Designing a minibinder for an Arcobacteraceae DUF6471 protein

The starting design is a 67-residue, three-helix minibinder that lays its first and third helices against a DUF6471 domain-containing protein from Arcobacteraceae.

Target sequence: MSIKLEEYAKNKIRSEMKMRKITTKEMCDLLDEKLGIKLKPQSFNNKISRSDFRATFFFECMYAIGVKSIQIEIDEIEFNEKTEGGNSNVKI

Starting design: MSEREREEELERLFRRLFEYALSGDPEQMERVLRRIEEVLAEAGAEDPSARRLRIIAESFLSMMRAS

Predicted structure:
Amino acid sequence: MSIKLEEYAKNKIRSEMKMRKITTKEMCDLLDEKLGIKLKPQSFNNKISRSDFRATFFFECMYAIGVKSIQIEIDEIEFNEKTEGGNSNVKI
Amino acid sequence: MSEREREEELERLFRRLFEYALSGDPEQMERVLRRIEEVLAEAGAEDPSARRLRIIAESFLSMMRAS
Repeated sequence: MSIKLEEYAKNKIRSEMKMRKITTKEMCDLLDEKLGIKLKPQSFNNKISRSDFRATFFFECMYAIGVKSIQIEIDEIEFNEKTEGGNSNVKI
Repeated sequence: MSEREREEELERLFRRLFEYALSGDPEQMERVLRRIEEVLAEAGAEDPSARRLRIIAESFLSMMRAS
């Protein structure tokens, strides 16, 4: 089994936006405001859905939304979601 | 190093950074971030994409140092 970094990266971008209640338009506004990156919301959605982005884009998104620690947040978010999900209904 | 070559090297380094973040290896993350800064220094201050990636690399280095 191989893990595609692009799939994990897009899922992380979506998860962080959801947690912070950031819409696609707001993400594009943040990318422009903080980094000068001009990207239309539909182009952002296409990049994410197609996994058509460079690793630099992933880190640009993380910086734009204020992710403070990728290492700690990645590990804790995945662990907490599993624990919370299992805690809620113990169906797995 | 040409702009294209620098861009490709930065992509390789940021992919490596992502891999180290997934494995939870802060020493390797810092090493890669410092290498990224070295490559970006070749671009000079006037290159907007290099400037933004430098800001990002410094931000992550600062956060790692604070922990």

The binder's Phe14, Leu17, Phe18, Ile56 and Phe60 gather around target Phe59, while salt bridges line the edges of the interface. Every structure and outcome here is computed, and none comes from a binding experiment. Each variant edits the best design so far, called the incumbent, and is compared with it.

1. What does Glu11Leu/Arg52Val do? Binder Glu11 forms a salt bridge with target Arg54 and a hydrogen bond to the Ala55 backbone. Binder Arg52 lies against target Leu35 and Ile37 and pairs with Glu60. Result: The variant is predicted to bind far more weakly, and no reliable pose emerges. Nonpolar side chains cannot keep either salt bridge, which may explain the loss.

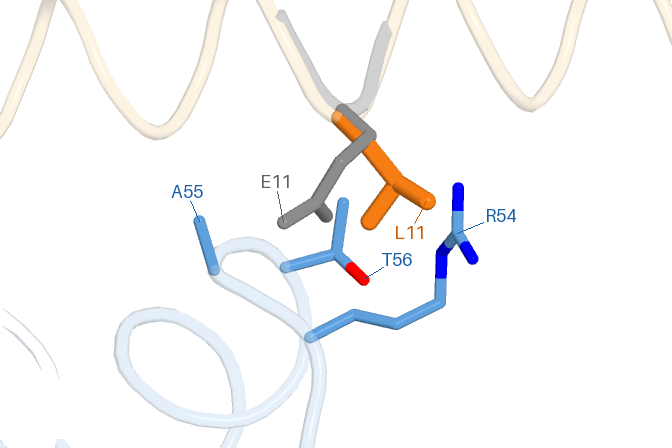
Glu11Leu overlaid on the starting pose near target Arg54, Ala55 and Thr56, with the old side chain gray, the new one orange and target residues blue. In every panel, a dashed line is a polar contact in that particular model; some don't hold up in repeat predictions, and the text doesn't count them.

2. How does Leu22Gln/Phe60Lys fare? Binder Leu22 touches target Tyr8 and Ile74, and binder Phe60 rests on target Phe59 and Ile70. Result: The predicted effect is strongly negative, leaving the binder's placement uncertain. Both edits bring polar groups to oily surfaces, and burying the lysine's charge could be especially costly.

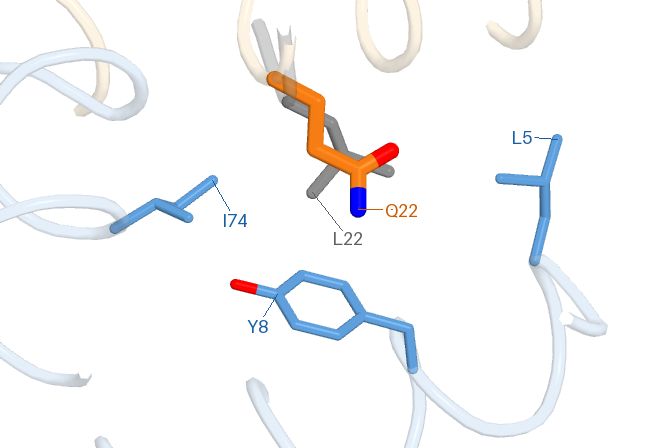
Leu22Gln overlaid on the starting pose near target Leu5, Tyr8 and Ile74.

3. What follows from Leu17Tyr/Phe18Arg? Binder Leu17 meets target Phe59, while binder Phe18 sits among target Leu5, Tyr8, Ala9, Phe58 and Phe59. Result: The pair is predicted to weaken binding severely, with no dependable model of the complex. Arginine seems ill suited to so hydrophobic a pocket, though the larger tyrosine may share the blame.

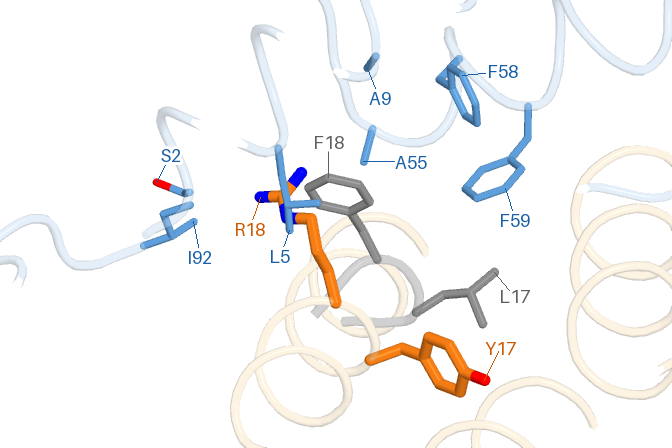
Phe18Arg and Leu17Tyr with target Leu5, Ala9, Phe58 and Phe59.

4. What about Glu7Ala/Phe18Asn/Leu22Phe/Ile55Arg? Binder Glu7 grazes target Arg54, and Phe18 fills the pocket by target Phe58. Binder Leu22 contacts target Tyr8 and Ile74, and Ile55 leans on target Tyr63. Result: These edits are predicted to be very harmful, and the binder finds no convincing position. Another polar residue at 18 is a plausible cause, but it is not tested alone.

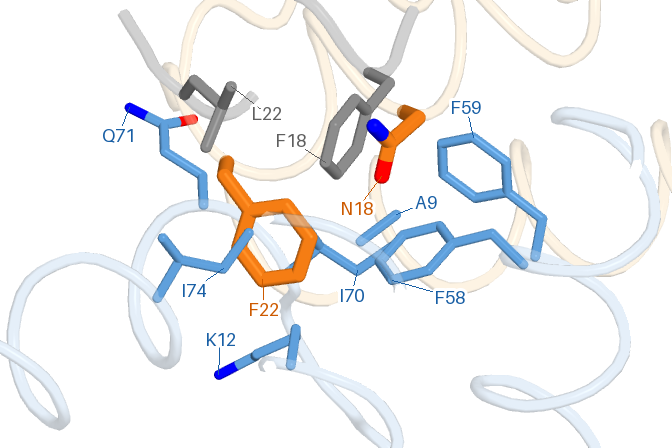
Phe18Asn and Leu22Phe overlaid on the starting pose near target Ala9, Phe58, Phe59 and Ile74.

5. How does Phe14Met/Met63Tyr compare? Binder Phe14 covers target Ala55, Thr56 and Phe59, and binder Met63 touches target Lys68. Result: Binding is predicted to be much weaker. Met14 keeps target Ala55 and Phe59 but misses Thr56, the new tyrosine adds target Ser69, and binder Ile56 loses target Leu35. A flexible methionine may cover this surface less well than a flat ring, or the tyrosine may nudge the third helix.

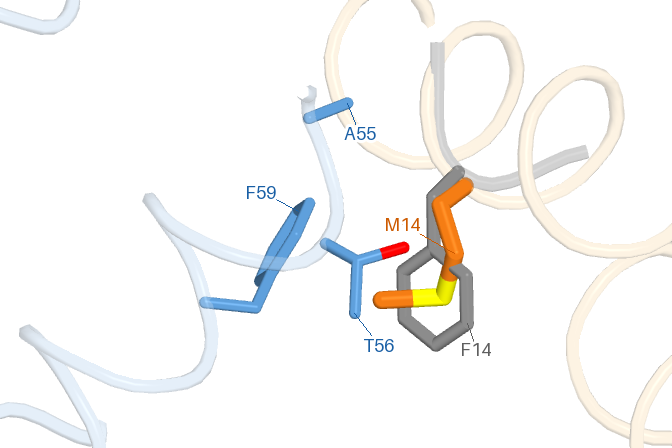
Phe14Met with target Ala55, Thr56 and Phe59.

6. What does Ala21His do on its own? Binder Ala21, on the first helix, rests against target Ile70. Result: The edit is predicted to weaken binding. His21 still meets only target Ile70, so it probably brings a polar ring to a nonpolar spot without enough new packing to compensate.

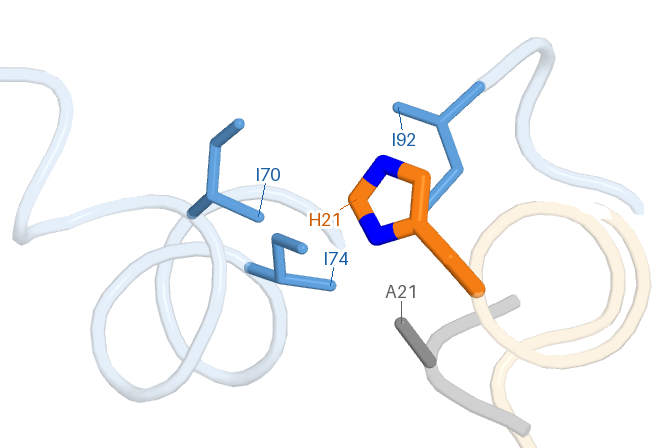
Ala21His with target Ile70, Ile74 and Ile92.

7. What comes of Ile56Val? Binder Ile56, on the third helix, nestles among target Leu35, Phe59, Glu60 and Tyr63. Result: The variant is predicted to bind more tightly and becomes the incumbent. Val56 keeps the same partners, while binder Leu53 gains target Glu60 and binder Ile55 gains target Leu35. Shedding a methyl group may let the helix settle closer.

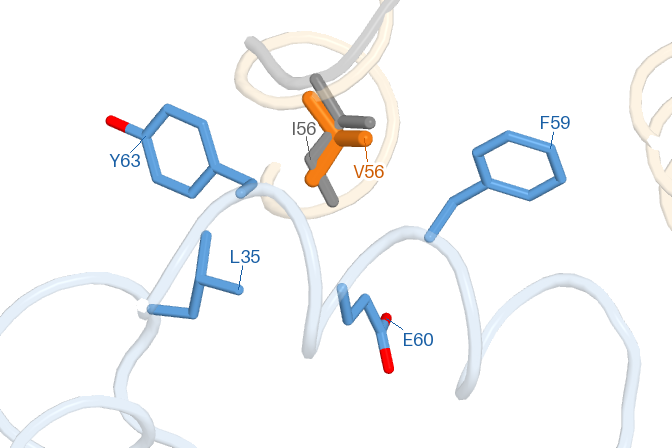
Ile56Val with target Leu35, Phe59, Glu60 and Tyr63.

8. How does Phe18Leu/Leu22Val fare? Binder Phe18 occupies the pocket lined by target Leu5, Tyr8, Ala9, Phe58 and Phe59, with binder Leu22 nearby on target Tyr8 and Ile74. Result: The predicted effect is positive, and both edits carry forward. Leu18 gives up only target Ala9, Val22 retains Tyr8, and binder Glu11 gains a hydrogen bond to the target's Thr56 backbone. Smaller side chains that remain hydrophobic may seat the first helix better.

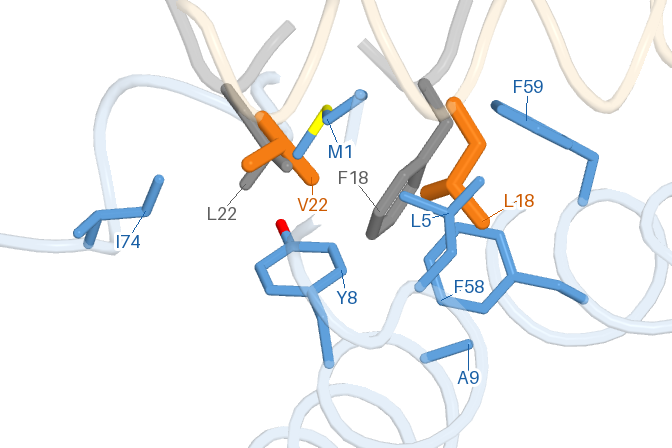
Phe18Leu and Leu22Val with target Leu5, Tyr8, Phe58 and Phe59.

9. What happens with Glu11Phe/Phe14Arg/Arg15Thr/Leu18Gln? Binder Glu11 pairs with target Arg54 and bonds to the backbone just beyond it, while binder Arg15 now only brushes target Leu5 and Ala55. Binder Phe14 and Leu18 both contact target Phe59. Result: The set is predicted to weaken binding sharply and yields no trustworthy pose. Removing the salt bridge while making central residues polar probably undermines the first helix's hold.

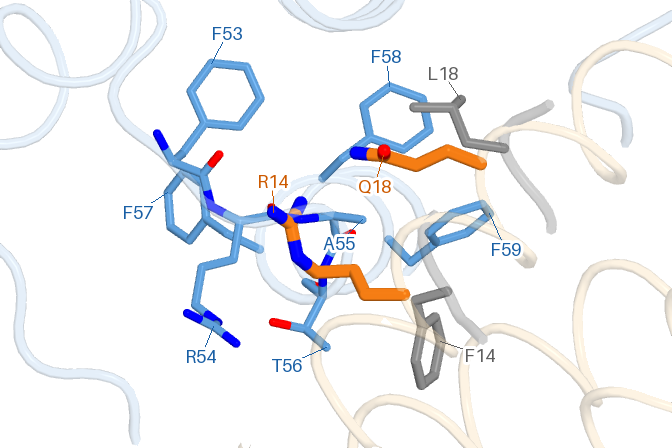
Leu18Gln and Phe14Arg overlaid on the incumbent's pose near target Ala55, Thr56, Phe58 and Phe59.

10. What is the effect of Glu19Gln/Ala21Gly/Leu53Glu/Phe60Glu? Binder Glu19 touches target Leu5, and Ala21 skims target Ile70, Gln71 and Ile74. Binder Leu53 lies on target Thr56 and Glu60, and Phe60 on target Phe59, Met62 and Ile70. Result: The predicted effect is heavily negative, with the arrangement unresolved. Likely problems include a glutamate facing target Glu60, another on a hydrophobic patch, and a glycine that loosens the helix.

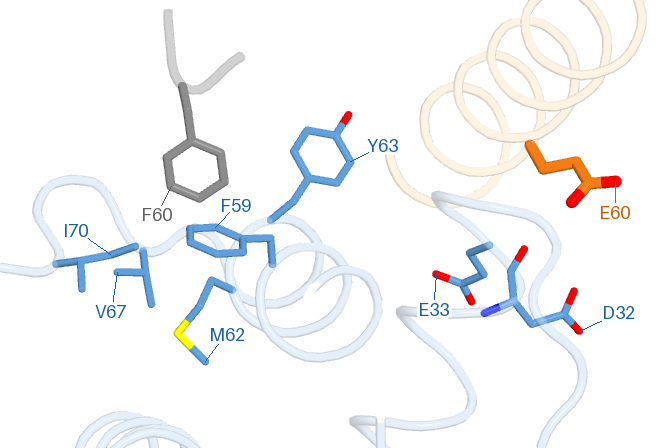
Phe60Glu overlaid on the incumbent's pose near target Phe59, Met62 and Ile70.

11. What about Leu17Tyr/Ala21His/Gly24Thr/Met63Trp? Binder Leu17 contacts target Phe59, and Met63 contacts target Lys68. Binder Ala21 and the loop residue Gly24 lie lightly against the target around Gln71. Result: The variant is predicted to bind much more weakly. Tyr17 keeps target Phe59 and Trp63 adds target Ser69, but His21 only grazes the target and Thr24 makes no lasting contact. The binder shifts and its Ile55 loses target Leu35, suggesting that the added bulk disturbs the fit.

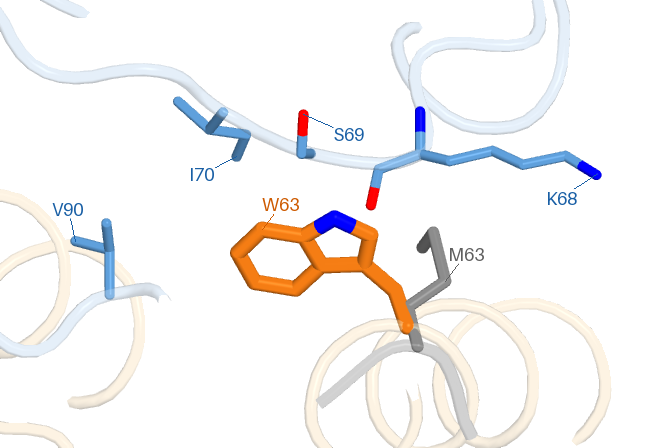
Met63Trp with target Lys68, Ser69 and Ile70, the earlier binder overlaid on the variant's pose.

12. How does Glu11Asp/Arg15Glu/Ala21Tyr/Ser23Arg compare? Binder Glu11 engages target Arg54 and the backbone of Ala55 and Thr56. Binder Arg15 and Ala21 make only glancing contacts, and Ser23 has no steady partner. Result: The combination is predicted to strengthen binding and becomes the incumbent. Asp11 keeps the salt bridge without the backbone bonds, Glu15 hydrogen-bonds to the backbone of target Met1, and Arg23 stays free. Tyr21 reaches target Tyr8, Lys12, Phe58 and Phe59, a patch that histidine did not engage. That packing may drive the gain, although no variant isolates it.

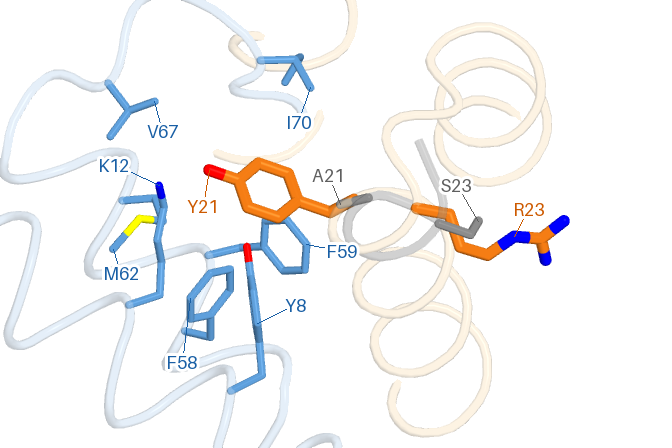
Ala21Tyr and Ser23Arg with target Tyr8, Lys12, Phe58 and Phe59.

13. What does Glu9Leu/Arg35Gln/Met63Ala/Met64Leu do? Binder Met63 rests on target Val67 and Lys68, while the other edited residues make no steady contact with the target. Result: Together the edits are predicted to be helpful, and all are kept. Ala63 still touches target Lys68, binder Ser59 gains a hydrogen bond to that lysine, and binder Leu18 picks up target Ala55. Alanine may make room beside the target's loop, but the edits outside the interface could also contribute.

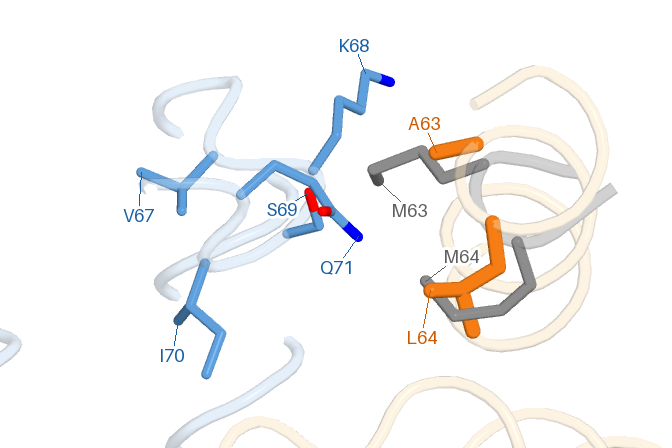
Met63Ala and Met64Leu with target Val67, Lys68, Ser69 and Ile70.

14. What comes of Glu19Phe? Binder Glu19 lies against target Leu5 at the rim of the interface. Result: The edit is predicted to be harmless but brings no clear gain, so the incumbent stays. Phe19 only brushes target Leu5, probably burying too little surface to matter.

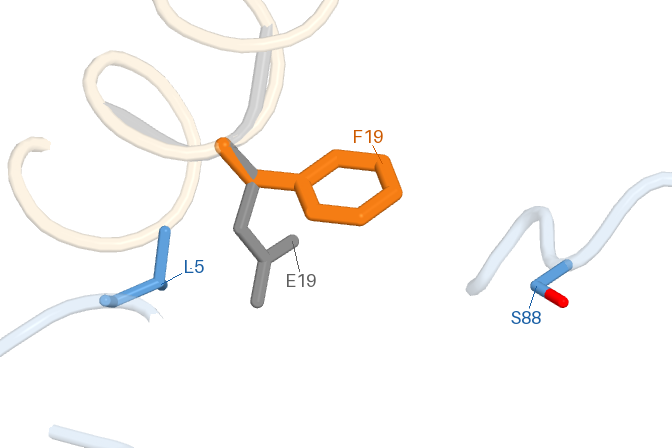
Glu19Phe with target Leu5 and Ser88, the earlier binder overlaid on the variant's pose.

15. How does Leu17Ile fare? Binder Leu17 sits against target Phe59. Result: This single edit is predicted to be very harmful, and no credible pose remains. The two residues match in size and are both hydrophobic, so shape is the likely issue. Isoleucine branches next to the backbone and may fit poorly against the target or within the binder.

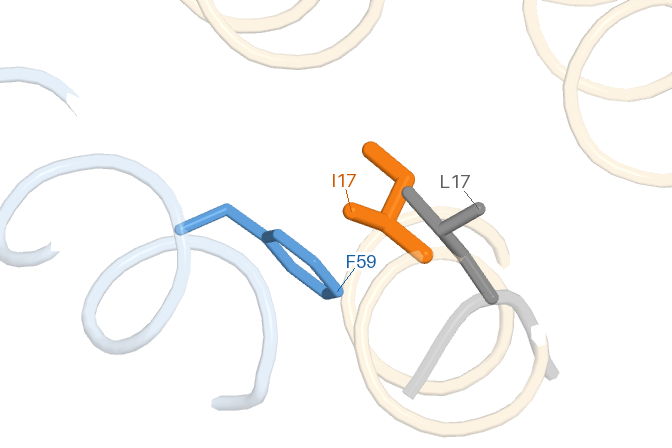
Leu17Ile overlaid on the incumbent's pose beside target Phe59.

16. What follows from Leu18Val/Tyr21Trp/Arg52Leu/Ser59Phe? Binder Leu18 and Tyr21 share the patch around target Phe58 and Phe59. Binder Arg52 lies on target Leu35 and Ile37, while Ser59 touches target Tyr63 and bonds to Lys68. Result: Predicted binding is far weaker, and the complex cannot be modelled with confidence. Valine may underfill its pocket, the larger rings may crowd their sites, and phenylalanine cannot make serine's hydrogen bond.

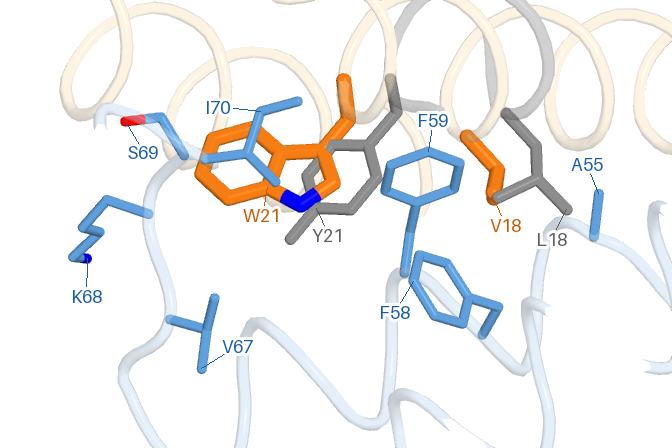
Tyr21Trp and Leu18Val overlaid on the incumbent's pose near target Ala55, Phe58, Phe59 and Ile70.

17. What happens with Leu53Val/Ala63Gly? Binder Leu53 contacts target Thr56 and Glu60, and binder Ala63 contacts target Lys68. Result: The pair is predicted to weaken binding greatly. Val53 loses steady contact, Gly63 merely skims target Lys68 and Ser69, and binder Ser59 loses its hydrogen bond. Both replacements are smaller and less favorable in a helix, which may loosen this side of the interface.

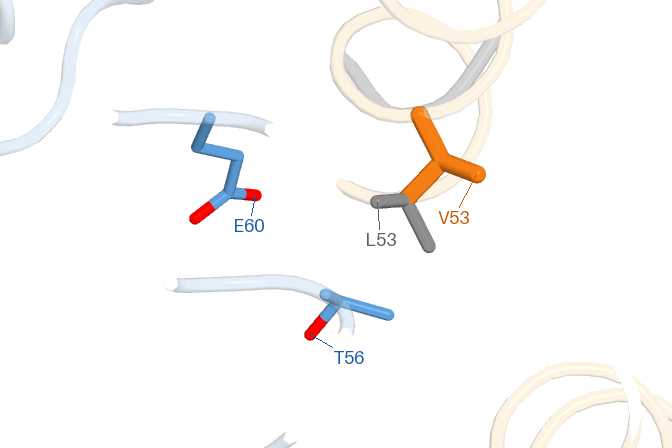
Leu53Val with target Thr56 and Glu60.

The best design is variant 13, which also carries the edits of variants 7, 8 and 12. It has a confidently modelled interface and is predicted to bind far more tightly than the start.

Final design: MSEREREELLDRLFERLLEYYVRGDPEQMERVLRQIEEVLAEAGAEDPSARRLRIVAESFLSALRAS

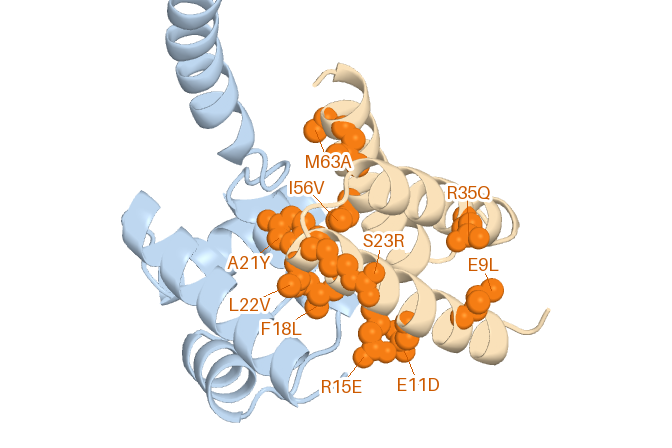
The final complex, with the target pale blue, the binder pale orange and side chains that differ from the start shown as orange spheres.

What does this target want from a binder? The predictions favor a closely fitted hydrophobic face around target Phe59, formed by binder Phe14, Leu17, Leu18, Val56 and Phe60, with Tyr21 and Val22 extending it to target Tyr8. Single edits support leucine over isoleucine at binder position 17 and valine over isoleucine at 56. The other preferences rest largely on grouped edits.

At the edges, the favored design pairs an acidic residue at 11 with target Arg54, bonds Glu15 to the target's Met1 backbone, and places Ser59 and a small Ala63 by target Lys68. Binder Arg52 and Ile55 cover target Leu35, and Leu53 reaches target Thr56 and Glu60. The predictions argue against charged or strongly polar side chains at binder positions 14, 18 and 60, histidine at 21, and either large rings or glycine at 63.